Target, a CheW-like domain-containing protein from Acidobacteriota: MKQRTDAVVTLSGGLTTQGCFFIAGGSARHTGPERVGDLLNSESGFFPFEIQSVGRAHTVLYNRHQVVMVALGGDEARGDPGYDVATRRFVSVLLSNGQRIVGAVRVYRPEGRDRLSDWARQPEPFRYFETADGMTLIVNVAHIIEVNEVTQS

Starting design, a 67-residue minibinder: SPIKEAREQFRGVFDFYRRKKDLRFRNLFLLLFDNYVGRLDITKEEYKEMLKEVKEKLDEIEKEIKS

Predicted starting complex, target first:
């Protein structure tokens, strides 16, 4: 009943692995199948991940608190309420592993309450970012050192 | 050696890129290269050499994807 969703996971300590998440057909958070963001924002501390390294495929349990960032090829963020009408804020994000990412976050809040600071106050530990290339990233807020709004170019 | 380990790690990256066939991953993998290999205790020459190898391999895979 679970589906595999390909991803690149960046962990604390500099480790990056390629493989897939195991995604359930449903979610307690919404109708439709579970998303990787739902899995990461659950209250469970560990999740299974299938590592697809050269000559080996095997499943490990990763501590979600040690996940810095996840890169997805899919568009699961489009399923968020208000995706098409949310205010886009273009940002530069410095991560705990020294990486800097540049992209957009979406703030689905009323006009006047849709600033980057309003985004920063949201409760979810894992947030969607979208790169200029249209790639969906999921970033762990606990691993964000700073977020700065930048000019769209 | 640290450069040998890095090359082994990037073999996994290339295998994933071939399977996923999503050109958007190129820039992510270059970012990961800089973050990982740029912090190794290696010479500037070794860094540049590996960067060239990685870029050439990514280009090769992209041609396979587009063909």
């Amino acid at each position: 009943m679970k589906q595999r969703t390909d991803a690149v996971v960046t962990l604390s300590g500099g480790l990056t692995t390629q493989g897939c998440f195991f995604i359930a057909g449903g979610s307690a958070r919404h109708t439709g199948p579970e998303r990787v963001g739902d899995l990461l924002n659950s209250e469970s501390g560990f999740f299974p991940f299938e590592i697809q390294s050269v000559g080996r495929a095997h499943t490990v349990l990763y501590n979600r608190h040690q996940v810095v960032m996840v890169a997805l090829g899919g568009d699961e963020a489009r399923g968020d309420p208000g995706y098409d009408v949310a205010t886009r804020r273009f940002v530069s994000v410095l991560l705990s592993n020294g990486q800097r990412i540049v992209g957009a976050v979406r703030v689905y809040r009323p006009e006047g309450r849709d600033r980057l600071s309003d985004w920063a106050r949201q409760p979810e530990p894992f947030r969607y970012f979208e790169t200029a290339d249209g790639m969906t990233l999921i970033v762990n807020v606990a691993h964000i050192i700073e977020v700065n709004e930048v000019t769209q170019s | 050696s640290p450069i040998k380990e890095a090359r082994e790690q990037f073999r996994g990256v290339f295998d994933f890129y071939r399977r996923k066939k999503d050109l958007r991953f190129r820039n992510l993998f270059l970012l990961l290269f800089d973050n990982y290999v740029g912090r190794l205790d290696i010479t500037k020459e070794e860094y540049k050499e590996m960067l060239k190898e990685v870029k050439e391999k990514l280009d090769e895979i992209e041609k396979e994807i587009k063909s």

The site was mostly β-strand, with target Val8, Ala71 and Met135 forming a nonpolar patch amid polar side chains and glycine-containing loops. The binder lay against it with the first two of its three helices. All structures and binding outcomes here were computed, and none were measured. Each mutant was compared with the parent sequence, meaning the best design up to that point.

The first mutant had isoleucine in place of Arg24 and methionines in place of Phe25 and Leu32, all on helix 2. Arg24 had hydrogen-bonded to the backbone of target Gly73 and Gly134, Phe25 had rested on Val8, Gly73 and Met135, and Leu32 on Thr16. Predicted binding worsened sharply, with no reliable bound structure. Isoleucine's side chain cannot donate hydrogen bonds, which may have mattered, though any of the three could have contributed.

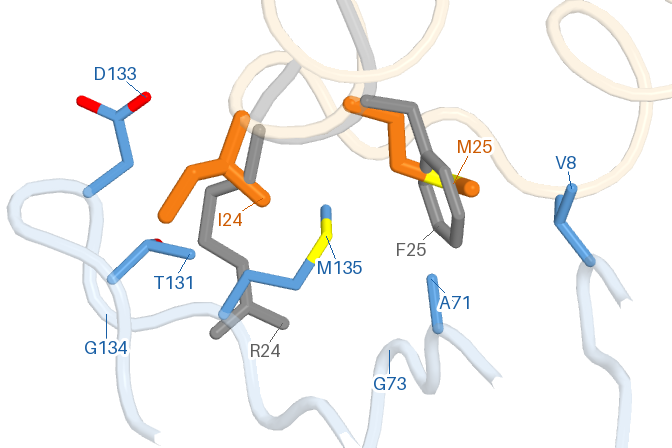
Isoleucine 24 and methionine 25, overlaid on the parent pose near target Val8, Gly73 and Met135, with old side chains gray, new ones orange and target residues blue. These views use one predicted model apiece and draw its polar contacts as dashes; a bond that most other predictions lack is treated as absent in the text.

Next came lysine in place of Asp15, methionine in place of Phe16 and tyrosine in place of Arg24. Asp15 had only grazed target Val54, whereas Phe16, on helix 1, had covered Asp6, Ala7, Val8 and Gln18. The modelled interface was far worse than the parent's, and the binder's placement was uncertain. Changing two well-connected residues at once was probably too costly.

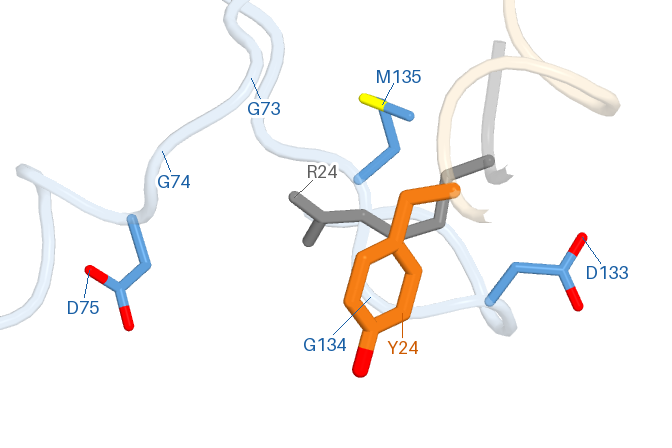
Tyrosine in place of Arg24, near target Gly73, Asp133 and Gly134.

Another mutant combined threonine in place of Arg11, alanine in place of Val13 and glycine in place of Arg24. Arg11 had leaned on target Val54, and Val13 had brushed Gln18. This was predicted to be a much weaker binder, without a dependable pose. Glycine offers nothing to reach the target's loops and tends to destabilize helices, making it a plausible culprit.

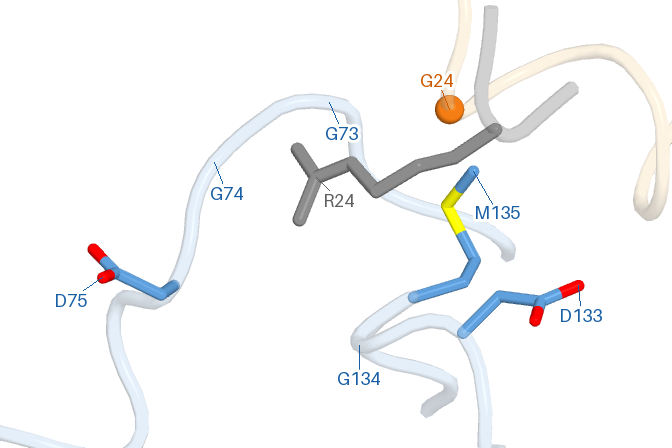
Glycine in place of Arg24, near target Gly73, Gly134 and Met135.

Tyrosine in place of Phe25 was tried with isoleucine in place of Leu31 and methionine in place of Arg39. Phe25 had sat on the nonpolar patch, Leu31 against target Gln99, and Arg39 had hydrogen-bonded to the backbone of Asn97. Computed binding fell steeply, and no convincing complex emerged. Methionine could not have kept that hydrogen bond, but the cause could not be pinned on one mutation.

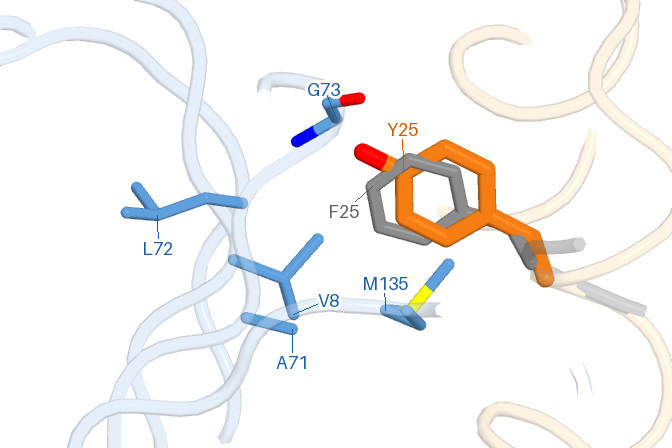
Tyrosine in place of Phe25, near target Val8, Ala71 and Met135.

Then came arginine in place of Gly12, phenylalanine in place of Asn27 and asparagine in place of Arg39. Gly12 had lain just within reach of target Gln18, while Asn27 and Arg39 had hydrogen-bonded to Asp133 and Asn97. The predicted interface was much poorer, with no trustworthy pose. Crowding at position 12 or the loss of those polar contacts could have been responsible.

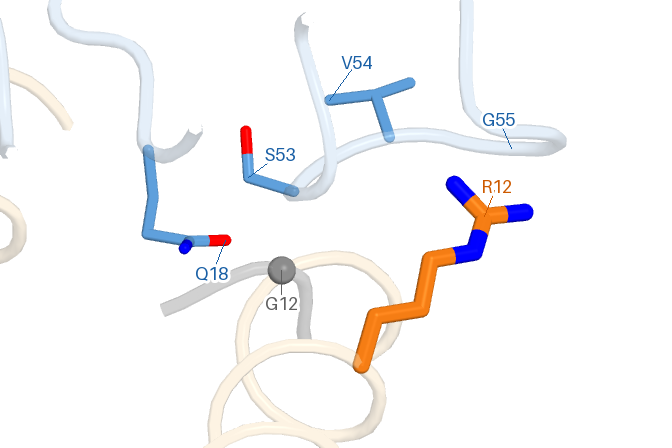
Arginine in place of Gly12, near target Gln18, Ser53 and Val54.

A double mutant had serine in place of Asp22 and leucine in place of Phe25. Asp22, in the binder's loop, had scarcely met target Gly73, which Phe25 had contacted along with Val8 and Met135. It was modelled as a far weaker binder and could not be placed reliably. Leucine may have been a poor substitute for a broad, flat ring, although the loop mutation could also have hurt.

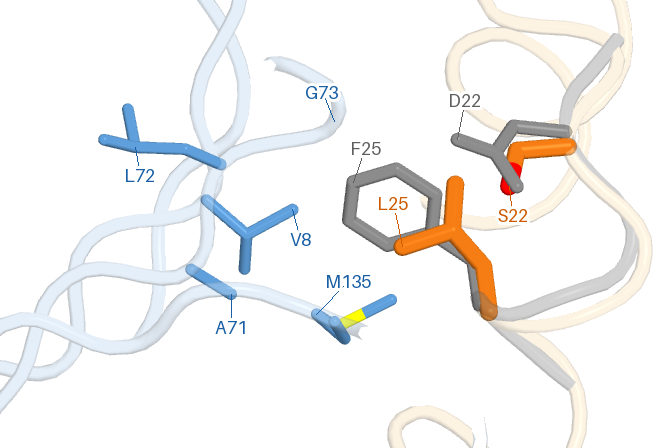
Leucine 25 and serine 22, overlaid on the parent pose near target Val8, Gly73 and Met135.

Glutamine in place of Leu31 came with aspartate in place of Lys44 and glutamate in place of Lys66. Leu31 had rested against target Gln99, and the lysines, on helix 3, had no lasting contacts. Predicted binding held about level, so the parent stayed. Gln31 only skimmed Gln99, the acids stayed clear of the target, and binder Phe25 picked up Leu72. Leucine's packing here was apparently dispensable.

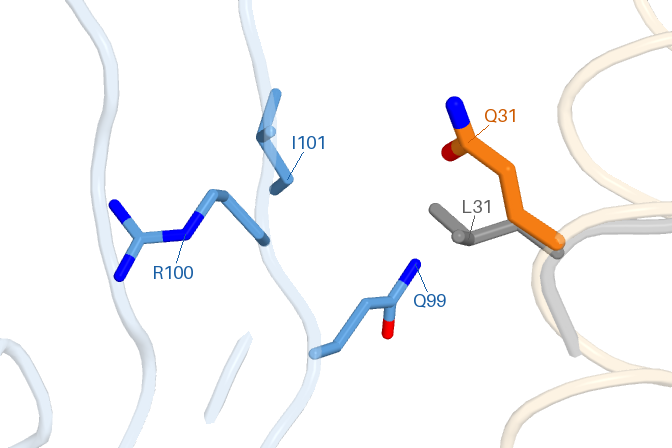
Glutamine in place of Leu31, near target Gln99 and Ile101.

The next mutant had serine in place of Gln9, threonine in place of Arg11 and glutamate in place of Asn27. The originals had, respectively, brushed target Leu15 and Thr16, leaned on Val54 and hydrogen-bonded to Asp133. The computed interface was worse than the parent's. Both shortened side chains lost touch with the target, and Glu27 made only glancing contact with Asp133, perhaps because like charges repelled.

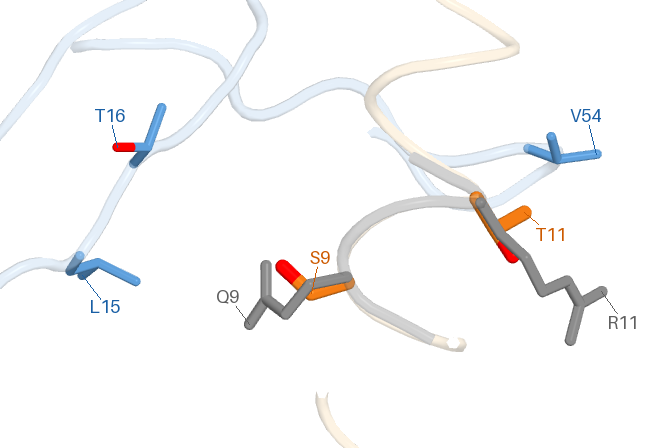
Serine in place of Gln9 and threonine in place of Arg11, near target Leu15, Thr16 and Val54.

Glutamine in place of Arg24 was paired with isoleucine in place of Phe29. Arg24 had bridged two target loops, and Phe29 had touched Val8. The pair gave a much weaker predicted binder with no settled pose. Glutamine can donate hydrogen bonds, but it is shorter and neutral, so polarity alone may not have sufficed at position 24.

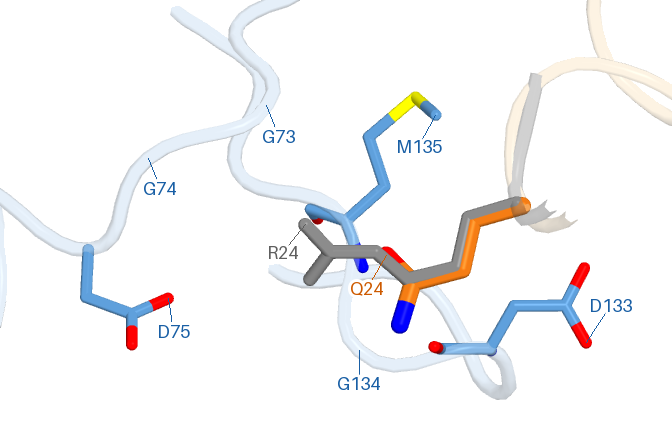
Glutamine in place of Arg24, overlaid on the parent pose near target Gly73, Asp75 and Gly134.

Lysine in place of Arg24 followed, with aspartate in place of Asn35 and glycine in place of Arg39. Asn35 had lain against target Gln99, and both arginines had bonded to target backbone. Modelled binding worsened. Lys24 still lay along Asp133, Gly134 and Met135 but lacked arginine's hydrogen bonds, Asp35 hardly reached Gln99, and Gly39 lost contact. Unlike the earlier replacements at 24, this one came with a defined pose, suggesting that a long, positive side chain did part of the job.

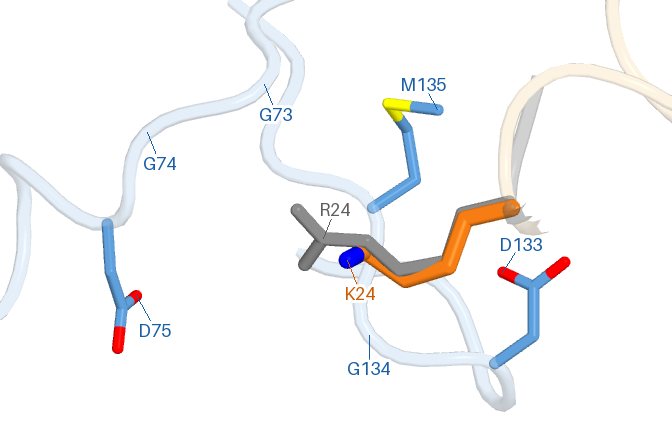
Lysine in place of Arg24, near target Asp133, Gly134 and Met135.

Valine was then put in place of both Lys20 and Leu28. Lys20 had formed a salt bridge with target Asp6, and Leu28 had sat on Val8, Ala71 and Met135. The predicted interface was better, and this mutant became the parent sequence. Val20 touched Asp6 without the salt bridge, and Val28 kept all of leucine's partners. Binder Gln9 gained a hydrogen bond to Gln18, Phe16 reached Gly19 and Phe25 reached Ala71, while Phe29 left Val8. Smaller side chains may have let the helices settle closer, though neither valine was tested alone.

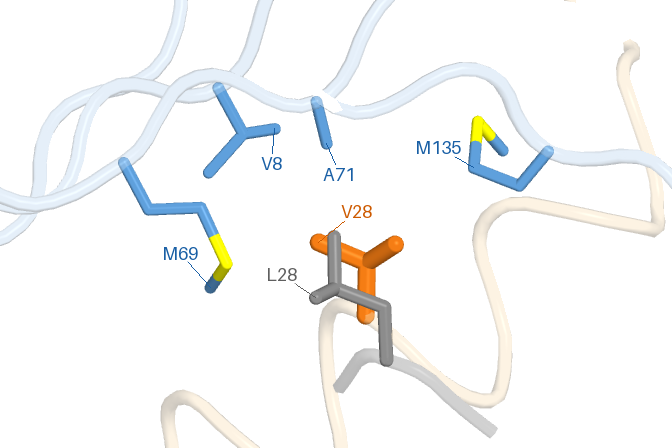
Valine in place of Leu28, near target Val8, Ala71 and Met135.

That parent received phenylalanine in place of Leu31, asparagine in place of Leu32 and glutamine in place of Asn35. Leu31 had bonded to target Gln99 through its backbone, Leu32 had touched Thr16, and Asn35 had bonded to Asn97. Predicted binding was essentially no different, and the mutations were dropped. Phe31 lay against Gln99 and Asn32 hydrogen-bonded to Thr16, but binder positions 27, 35 and 39 lost their hydrogen bonds. Gains and losses seemed to cancel.

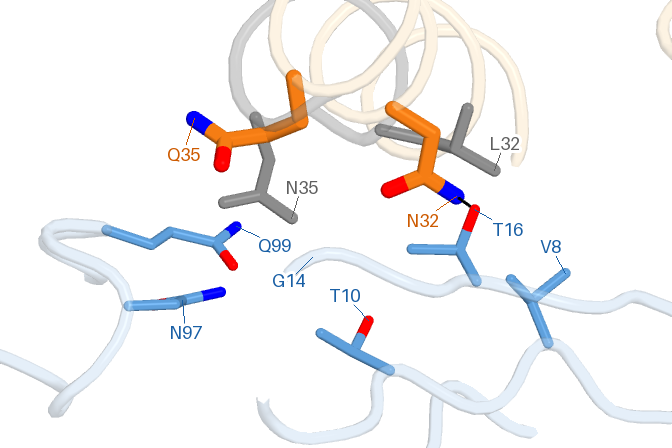
Asparagine in place of Leu32 and glutamine in place of Asn35, near target Thr16, Asn97 and Gln99.

Arginine in place of Phe16 came next, with leucines in place of Asp22 and Phe25. The two rings had covered target Val8 and its surroundings, while Asp22 had grazed Gly73. Computed binding dropped heavily, leaving the pose unresolved. Removing both rings and bringing a charge toward Val8 probably undermined the nonpolar core.

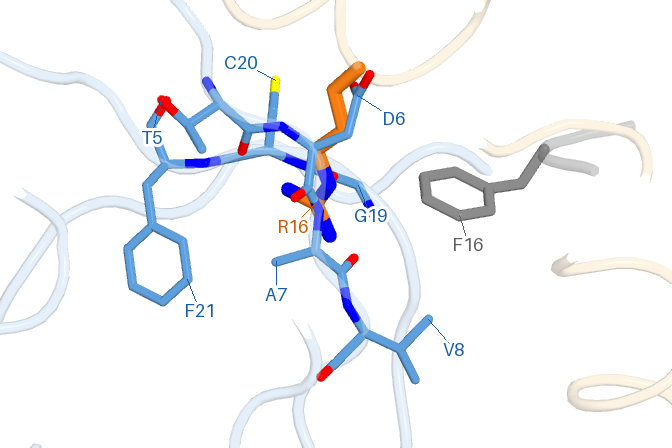
Arginine in place of Phe16, overlaid on the parent pose near target Asp6, Val8 and Gly19.

Another mutant carried methionine in place of Arg24, tryptophan in place of Phe25 and asparagine in place of Val28. In this parent, Arg24 had formed a salt bridge with target Asp75 and bonded to Gly134, while the other two had shared Val8, Ala71 and Met135. The modelled interface was far worse, with no credible pose. Lost charge, extra bulk and a polar group on the nonpolar patch were all possible causes.

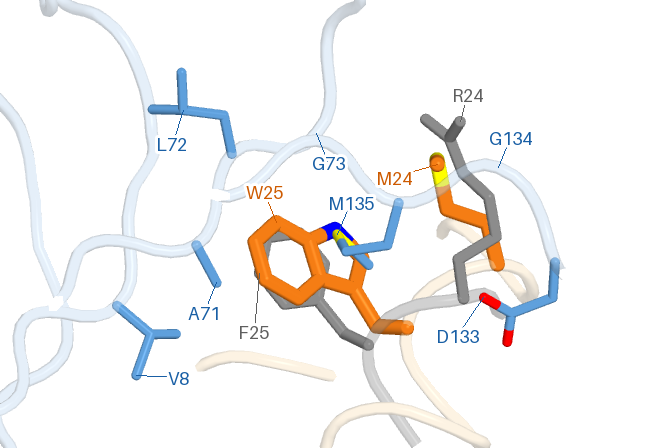
Tryptophan in place of Phe25 and methionine in place of Arg24, near target Val8, Gly134 and Met135.

Tyrosine in place of Phe25 returned, now with alanine in place of Leu32 and glutamate in place of Lys57. Phe25 had spanned target Val8, Met135 and Ala71 through Gly73, Leu32 had touched Thr16, and Lys57 had no stable contact. This was a stronger predicted binder and became the parent. Tyr25 stayed on the patch and added hydrogen bonds to the backbone of Ala71 and Gly73, which plausibly helped. Ala32 still met Thr16, and Glu57 stayed off the target. Elsewhere, binder Asn35 reached Gly14, while Arg24 lost its salt bridge and Asn27 its hydrogen bond. Tyrosine's earlier poor showing may have reflected its companion mutations or the different parent.

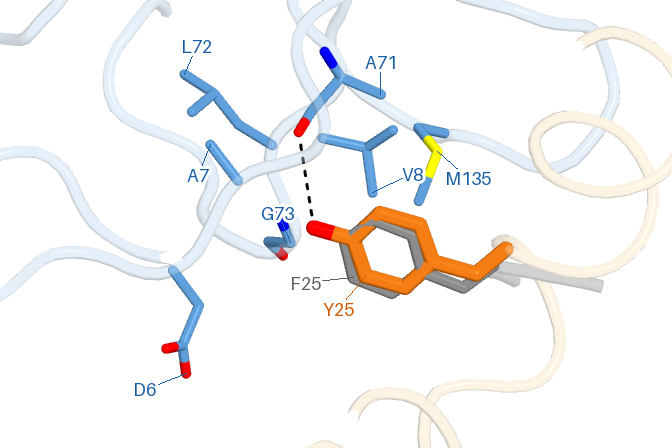
Tyrosine in place of Phe25, near target Val8, Ala71 and Gly73.

Alanine in place of Asp15 was combined with leucine in place of Tyr36 and alanine in place of Val37. Asp15 had skirted target Val54 and Gly55, Tyr36 had brushed Gly14, and Val37 had no persistent contact. Predicted binding improved, and all three were kept. The new side chains touched the target lightly or not at all, but binder Asn35 now hydrogen-bonded to Gln99 and Arg39 to the backbone of Gly14. The mutated residues' own contacts did not explain the gain.

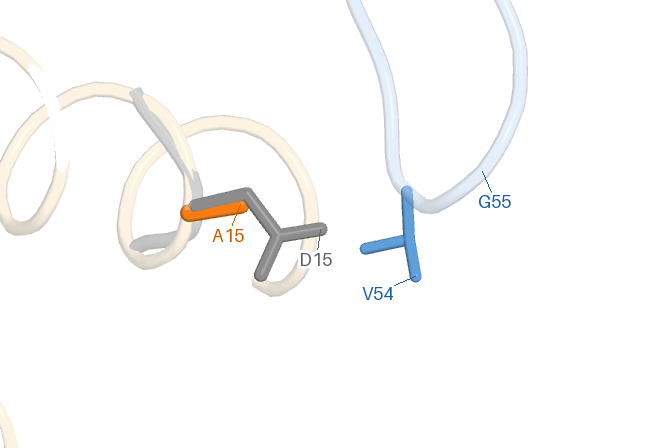
Alanine in place of Asp15, near target Val54 and Gly55.

That last mutant was the best overall, with a confidently modelled interface and far better predicted binding than the start: SPIKEAREQFRGVFAFYRRVKDLRYRNVFLLAFDNLAGRLDITKEEYKEMLKEVKEELDEIEKEIKS

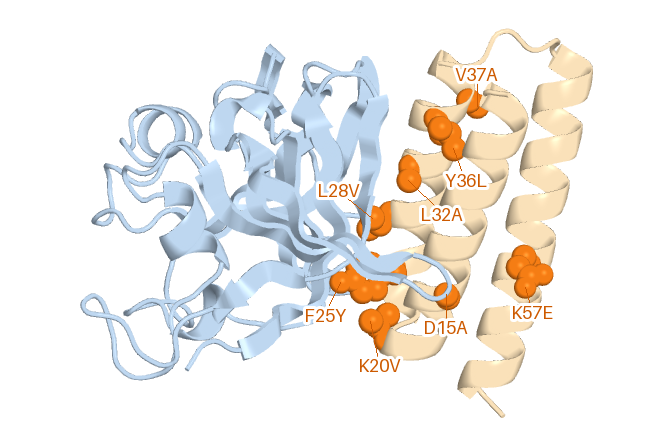
The final complex, with the target pale blue, the binder pale orange and side chains that differ from the start as orange spheres.

Taken together, the predictions favored aromatic rings at binder positions 16 and 25 and a compact nonpolar residue at 28, all gathered around target Val8. The best design used phenylalanine at 16, valine at 28 and tyrosine at 25, whose hydroxyl could bond to nearby backbone. They also favored arginine at 24, reaching the backbone of target Gly73 and Gly134. Every mutant lacking it fared worse, though each carried other mutations.

Around that core, the favored arrangement was polar, with binder Gln9 meeting target Thr16 and Gln18, Arg19 meeting Asp6 and Gln52, Asn35 meeting Gln99, and Arg39 meeting Gly14. Small side chains sufficed at 20 and 32, and position 31 tolerated some variety. The predictions argued against replacing either arginine at 24 or 39, giving up the rings at 16 or 25, and, more tentatively, putting an acid opposite target Asp133.